Student: The target is acyl carrier protein, with this sequence: METAPTSPEAFPQVPDREDLKQRLAARLRIDAAALSEKATLDQLGLDSLLLAETVADVETRYHVEFDMAVFAESLVPTLPLGAFLDLLGEGTSRGSSHARA

The starting binder is a nanobody: EVQLVESGGGLVQPGGSLTLSCAASGFTVSKKSMAWYRQAPGKKRELVAYITGSDFTKYMDSVKGRFTISRDNAKNSVYLQMNSLRAEDTAVYYCAKLNQVRYRGSRDPYVYWGQGTLVTVSS

The predicted pose of the binder on its target:
């Protein structure tokens, strides 16, 4: 896996927002282009099982692990998809220049 | 390194207001999930409010309508505006960067914490 400033780093990539949307859309059996980030989890039919499966898929794909106790505190049925994707795709402190690979 | 420094705590009478500030360094707060937690003596630390990278906000029920979380990207800071303060709001307030995911095998914490700032609501 690679990120810069100039060379690939040893660290896996931060989960990619568009990849997350595509994986989620496949699980919901809809086109990713039709997936509105303003729709809430309950409007999309994302129950606890689908959410858990999505998290597990991300953990496997990106070689990451979630703190489910902290993560679960953020989840409410009225959470917009965009906010859910924020929580899934962030959390690495690779910001600034030191951690991009 | 990620650092979060809270300020603005103090003693205030019931019904009063305070603004807590959280200055971040080692990362940019823009598009990051940030939170305020609090811990009263003898109680578990509890989530007060969070703001996601897309600026969705969520508040615990007891503070809805009274507290507002916000971010200022230019100052690389997050704020908690606390209005209509009550005695039960007395606690140490912690700014947090929600790093809910980490690379497998990493020693990074899931949550980066500030040092805390004490808010006392007392007549």
């Amino acid at each position: 896996m690679e990120t810069a400033p100039t060379s690939p780093e040893a660290f896996p990539q931060v989960p990619d927002r568009e990849d997350l949307k595509q994986r989620l859309a496949a699980r919901l059996r809809i086109d990713a282009a039709a997936l509105s980030e303003k729709a809430t989890l309950d409007q999309l039919g994302l129950d606890s099982l689908l959410l858990a499966e999505t998290v597990a898929d991300v953990e496997t794909r990106y070689h990451v692990e979630f703190d489910m106790a902290v993560f679960a505190e953020s989840l409410v049925p009225t959470l917009p998809l965009g906010a859910f994707l924020d929580l899934l795709g962030e959390g690495t402190s690779r910001g600034s220049s030191h951690a991009r690979a | 390194e990620v650092q979060l420094v809270e300020s603005g705590g103090g003693l205030v009478q019931p019904g009063g207001s305070l603004t807590l500030s959280c200055a971040a360094s080692g990362f940019t707060v823009s598009k990051k999930s940030m939170a305020w937690y609090r811990q009263a003596p003898g109680k578990k630390r509890e989530l007060v409010a969070y703001i996601t990278g897309s600026d969705f906000t969520k508040y615990m029920d007891s503070v809805k309508g009274r507290f507002t979380i916000s971010r200022d990207n230019a100052k690389n800071s997050v704020y908690l505006q606390m209005n209509s303060l009550r005695a039960e709001d007395t606690a140490v307030y912690y700014c947090a960067k929600l790093n809910q995911v980490r690379y497998r095998g990493s020693r990074d914490p899931y949550v980066y914490w500030g040092q805390g700032t004490l808010v006392t609501v007392s007549s």

Where do they meet?

Tutor: The site centres on target residues 59 to 96, including a short strand from Val64 to Asp67 and neighbouring helices and loops. The binder's CDR3 loop pairs with that strand, CDR2 lies against the stretch from Ser74 to Asp86, and CDR1 reaches Glu90. Numbering is sequential along each chain, with no antibody scheme. All structures and outcomes here are computed predictions, and real binding may differ.

Student: Binder Arg102 packs against target Glu65, forming a salt bridge and a backbone hydrogen bond. If I change Arg102 to Gly, does binding go down?

Tutor: Yes, it is predicted to drop relative to the start, our baseline. No reliable pose emerges. Glycine probably costs the charge pairing and may loosen the loop.

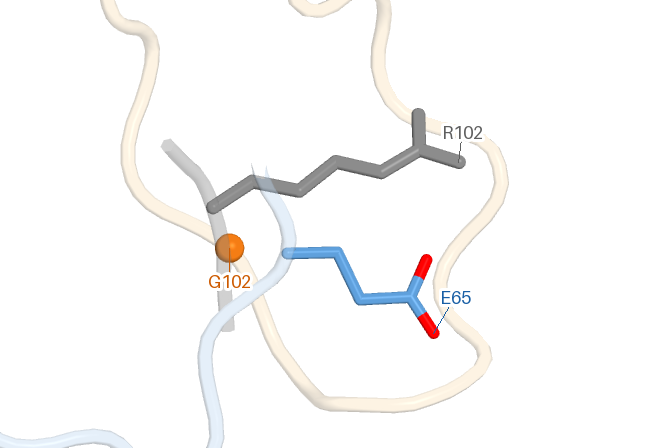
Binder Arg102 to Gly beside target Glu65, with the old side chain gray, the new residue orange and the target blue. Throughout, dashed lines are the polar contacts of just the one model drawn; the text follows the consensus of the predictions, so the two can differ.

Student: Binder Tyr110 rests on target Glu65, Phe66 and Asp67. Predict the consequence of Tyr110 to Glu.

Tutor: Probably weaker engagement, with an uncertain pose. Losing the ring and placing a negative charge beside two acidic residues could both hurt.

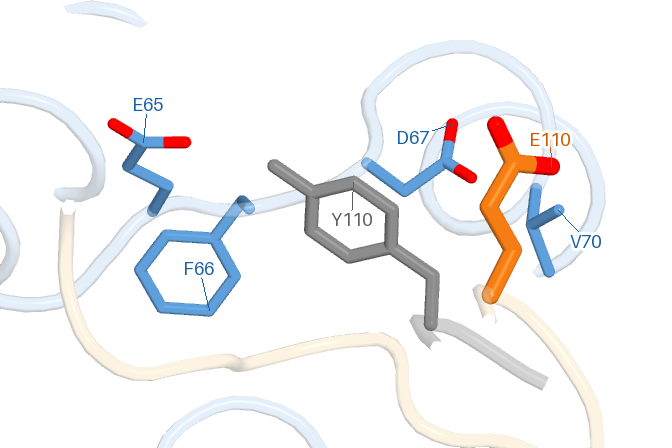
Binder Tyr110 to Glu, with target Glu65, Phe66, Asp67 and Val70.

Student: Back at the binder's salt bridge to Glu65, what would you expect Arg102 to Tyr to do to binding?

Tutor: Probably weaken it. The binder cannot be placed with confidence, which suggests that bulk is no substitute for charge.

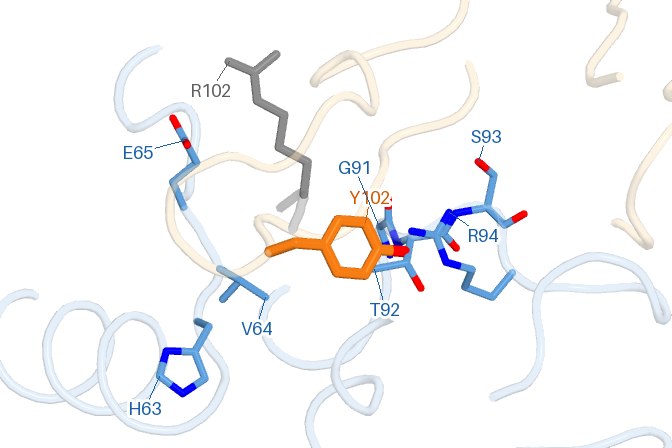
Binder Arg102 to Tyr, laid onto the baseline pose near target His63 to Glu65 and Gly91 to Arg94.

Student: The backbone of binder Gly26, in CDR1, hydrogen-bonds to target Ser96. What's the outcome of Gly26 to Gln?

Tutor: No meaningful shift is predicted, so Gly26 stays. Glutamine finds no lasting contact, and the original bond appears dispensable.

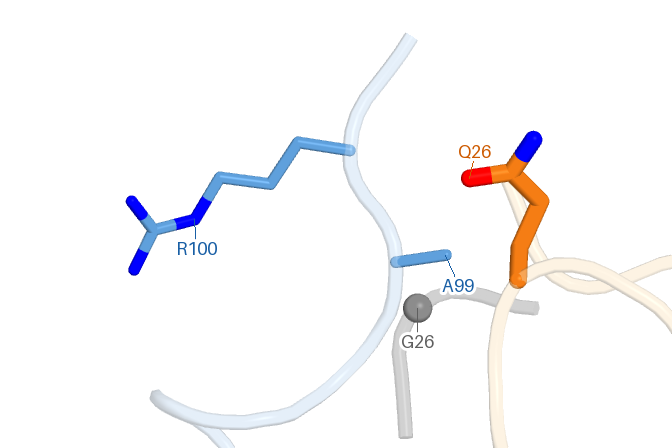
Binder Gly26 to Gln, with target Ala99 and Arg100.

Student: Binder Phe56, in CDR2, lies against target Leu79, Pro80 and Ala83. If I introduce Phe56 to Leu, does binding go down?

Tutor: Yes, predicted binding drops, and the pose becomes unreliable. Leucine is hydrophobic too, but may cover this patch less well than a broad ring.

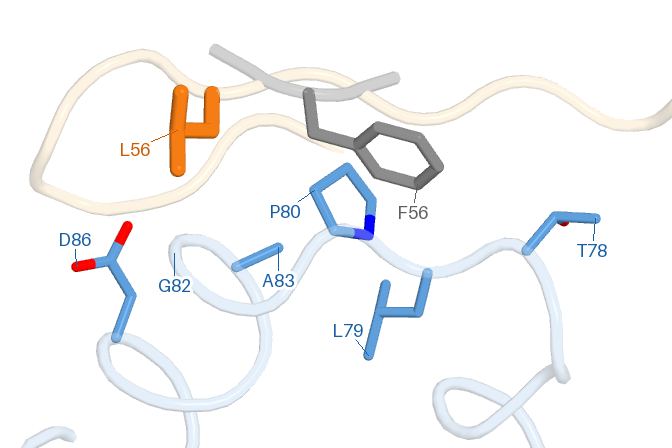
Binder Phe56 to Leu, with target residues including Leu79, Pro80 and Ala83.

Student: Binder Gln100 touches target Val70 and Phe71, hydrogen-bonds to Ser74 and pairs backbones with Asp67. Predict the consequence of Gln100 to Phe.

Tutor: Probably much stronger engagement, and this becomes the baseline. Phe100 keeps the Asp67 bond, adds a backbone bond with Glu90, and nestles among Val70, Phe71, Ser74, Leu87 and Glu90. This largely hydrophobic pocket seems to suit a ring better than an amide. Elsewhere, binder Lys58 gains a bond to target Glu73, while binder Ser54 loses its bonds to Asp86.

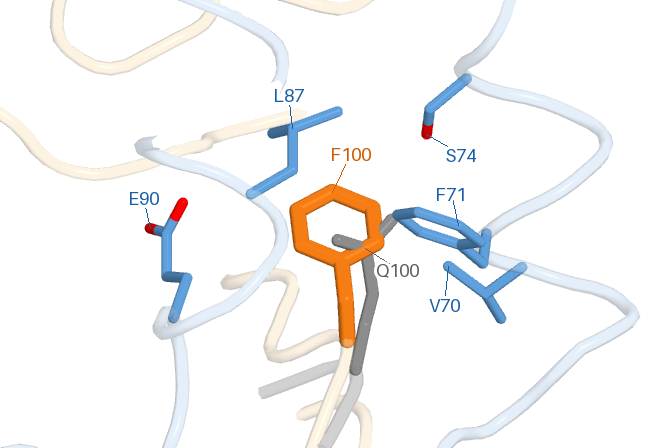
Binder Gln100 to Phe, with target Val70, Phe71, Ser74, Leu87 and Glu90.

Student: Binder Arg102 still pairs with target Glu65 in this baseline. What would you expect Arg102 to Gln to do to binding?

Tutor: Probably weaken it greatly, leaving no dependable pose. Glutamine can hydrogen-bond, but the missing salt bridge likely matters more.

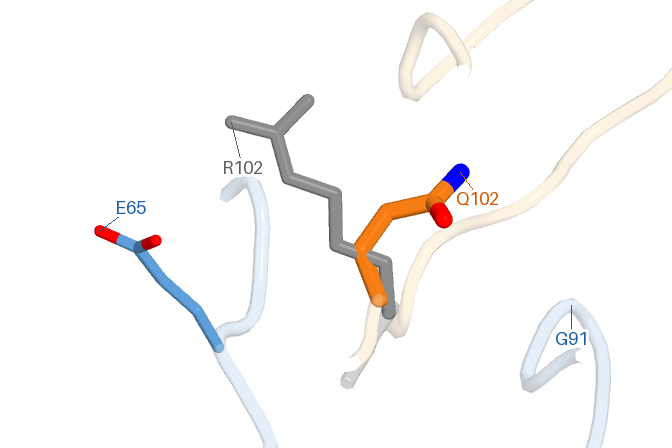
Binder Arg102 to Gln, with target Glu65 and Gly91.

Student: And what's the outcome of Arg102 to Asn, at that same Glu65 contact?

Tutor: A large predicted reduction, again without a settled pose. Asparagine is neutral and shorter still. Every replacement discussed here removes the positive charge, the likeliest common cause.

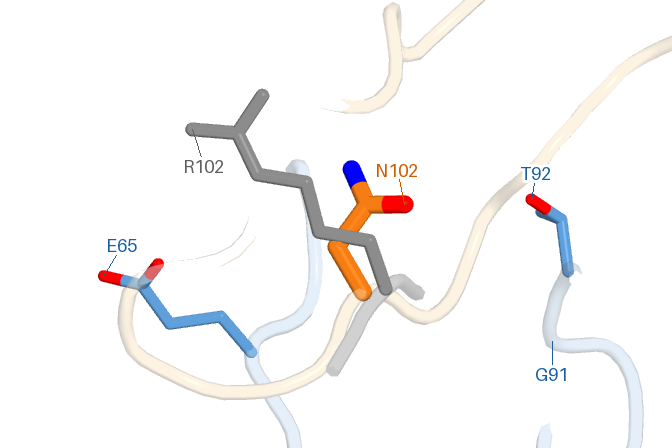
Binder Arg102 to Asn, with target Glu65, Gly91 and Thr92.

Student: Binder Arg104 hydrogen-bonds to the backbones of target His63 and Val64. If I introduce Arg104 to Ser, does binding go down?

Tutor: No, it is expected to hold steady, and the baseline keeps arginine. Serine retains the backbone pairing with His63 and adds a side-chain bond to that backbone, perhaps offsetting the lost Val64 bond.

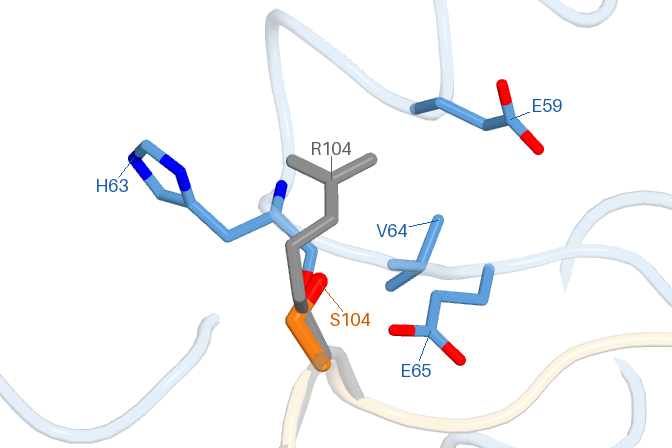
Binder Arg104 to Ser, with target Glu59, His63, Val64 and Glu65.

Student: Binder Tyr110 covers target Glu65 to Asp67 and now also bonds to the Glu65 backbone. Predict the consequence of Tyr110 to Pro.

Tutor: Probably weaker engagement. Proline touches only Asp67, and binder Phe100 loses its backbone bond with Glu90, although CDR2 regains some contacts. As with glutamate, losing the ring along the strand is a plausible cause.

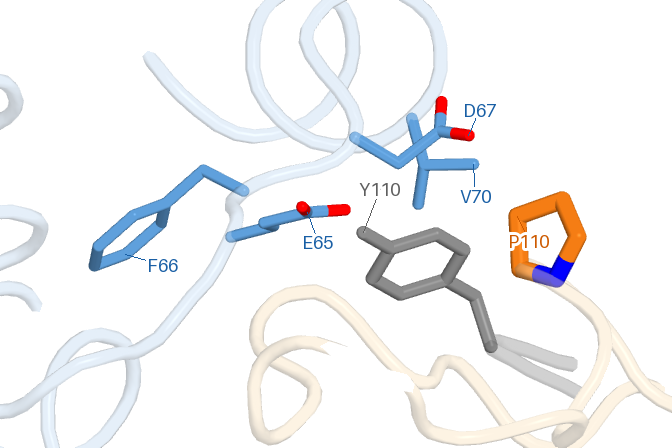
Binder Tyr110 to Pro, with target Glu65, Phe66, Asp67 and Val70.

Student: Binder Tyr50, in CDR2, touches target Ser74 and bonds to its backbone, while Phe100 fills the pocket by Phe71. What would Tyr50 to Phe together with Phe100 to Leu do to binding?

Tutor: Probably weaken it sharply, and no trustworthy pose remains. One change removes a hydrogen-bonding hydroxyl and the other shrinks the residue in the pocket. Either or both could be responsible.

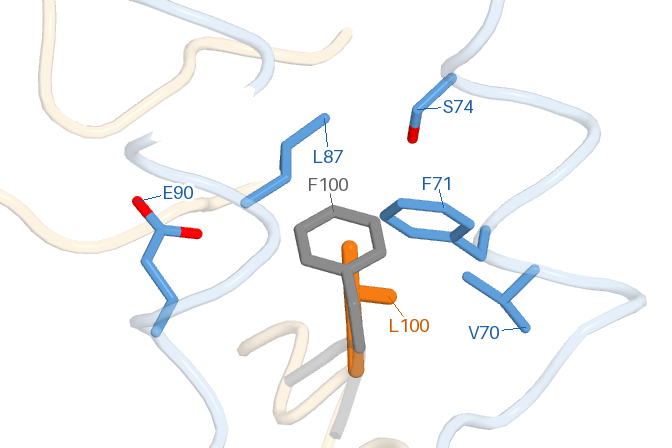
Binder Phe100 to Leu, with target Val70, Phe71, Ser74, Leu87 and Glu90.

Student: Binder Tyr103 contacts target Pro12, Val64 and Thr92, and bonds to the Thr92 backbone. What's the outcome of Tyr103 to Val?

Tutor: A large reduction in predicted binding, with the placement uncertain. Valine probably cannot span these separate segments, and it has no hydroxyl.

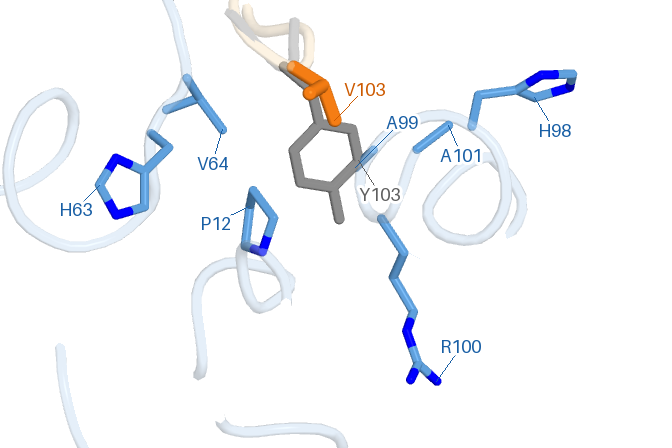
Binder Tyr103 to Val, with target residues including Pro12, His63 and Val64.

Student: If I introduce Tyr103 to Leu among those same neighbours, does binding go down?

Tutor: Yes, it is predicted to fall steeply, also without a clear pose. A longer aliphatic chain seems insufficient, pointing to tyrosine's ring, its hydroxyl or both.

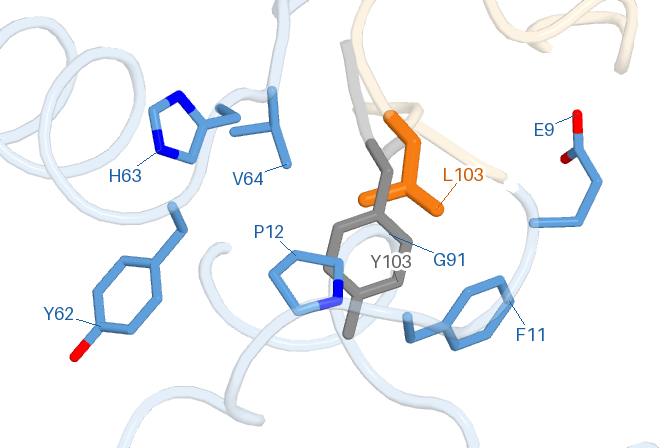
Binder Tyr103 to Leu, with target residues including Phe11, Pro12, Tyr62 and Val64.

Student: Binder Val101 touches target Val64, Phe66, Gly89, Glu90 and Thr92, and pairs backbones with Glu90. Predict the consequence of Val101 to Phe.

Tutor: Probably stronger engagement, and the change joins the baseline. Phe101 keeps most of that packing and also reaches Pro15, Leu88 and Gly91, while its backbone bond moves to Thr92. The ring likely fills hydrophobic space that valine leaves open.

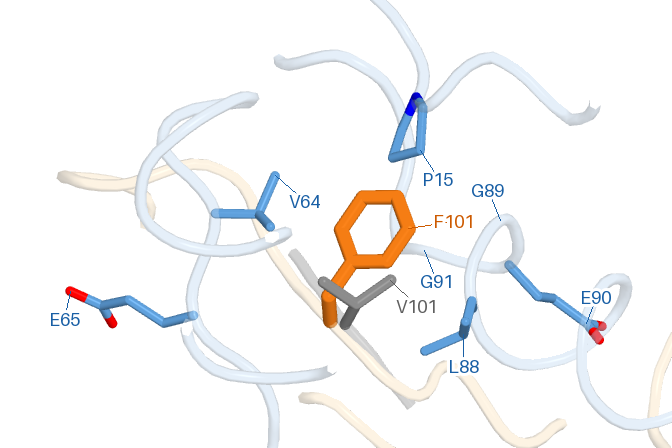
Binder Val101 to Phe, with target residues including Pro15, Val64, Leu88 and Glu90.

Student: Binder Lys58 touches target Val76 and bonds to the Glu73 backbone, while binder Pro109 only grazes Thr92. What would you expect Lys58 to Asn plus Pro109 to Asp to do to binding?

Tutor: Probably strengthen it, so both carry forward. Asn58 keeps only the Val76 contact, and Asp109 still hardly meets Thr92. Nearby, binder Asp108 gains a hydrogen bond to Thr92, and Tyr103 trades Pro12 for Gln13. These contacts do not clearly explain the gain, and neither change can be credited alone.

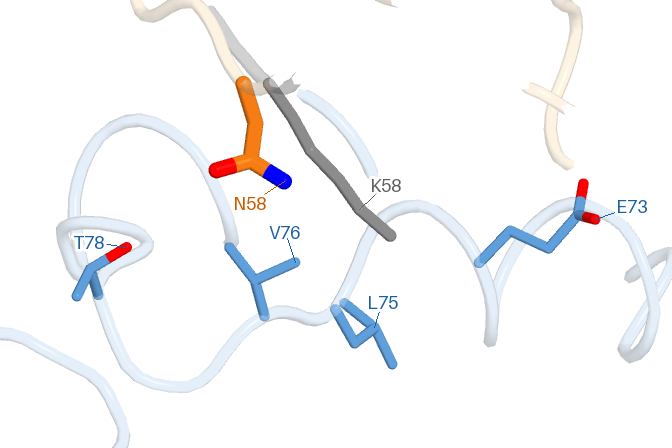
Binder Lys58 to Asn, with target Glu73, Leu75, Val76 and Thr78.

Student: Binder Ser33, in CDR1, hydrogen-bonds to target Glu90 through both backbone and side chain. What's the outcome of Ser33 to Arg?

Tutor: A large predicted reduction. Arginine loses both bonds and merely brushes Val70. Despite its complementary charge, it is probably too big for serine's place.

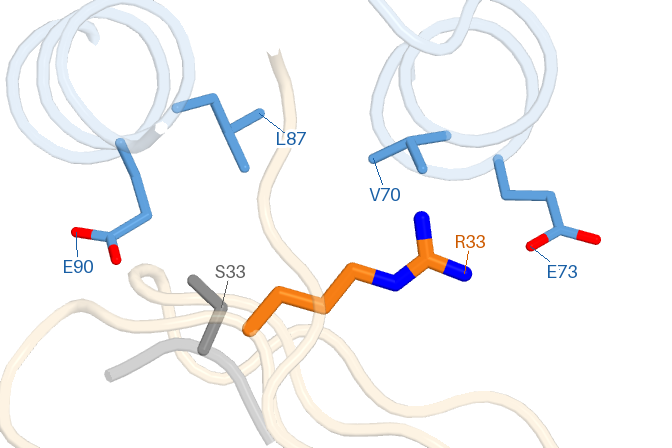
Binder Ser33 to Arg, with target Val70, Glu73, Leu87 and Glu90.

Student: Which design comes out best overall?

Tutor: The one carrying Gln100 to Phe, Val101 to Phe, Lys58 to Asn and Pro109 to Asp, which is predicted to bind far better than the start: EVQLVESGGGLVQPGGSLTLSCAASGFTVSKKSMAWYRQAPGKKRELVAYITGSDFTNYMDSVKGRFTISRDNAKNSVYLQMNSLRAEDTAVYYCAKLNFFRYRGSRDDYVYWGQGTLVTVSS

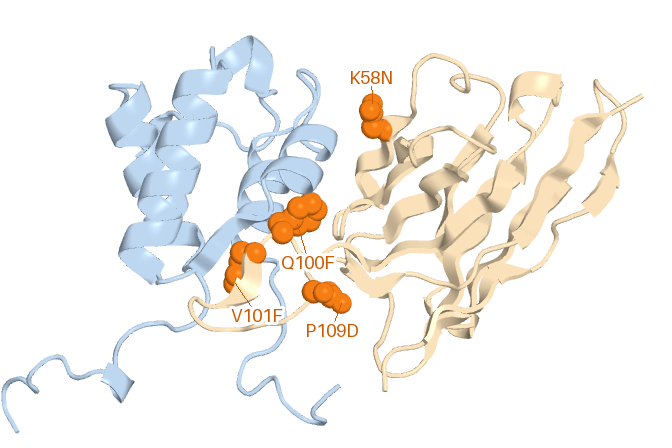
The final complex, with the target pale blue, the binder pale orange and side chains that differ from the start as orange spheres.

Student: So what does this target want from a binder?

Tutor: The predictions favor a CDR3 that pairs with the target strand and fills the adjoining hydrophobic space, with Phe100 against Val70, Phe71 and Leu87, and Phe101 against Pro15, Val64 and Leu88. They also favor a positive Arg102 facing Glu65, aromatic rings at binder positions 56, 103 and 110, and a small polar Ser33 beside Glu90. Asn58 and Asp109 are supported only as a pair, while positions 26 and 104 each tolerate the one replacement considered. They argue against neutralizing Arg102, removing those rings, combining Phe50 with Leu100, or crowding position 33.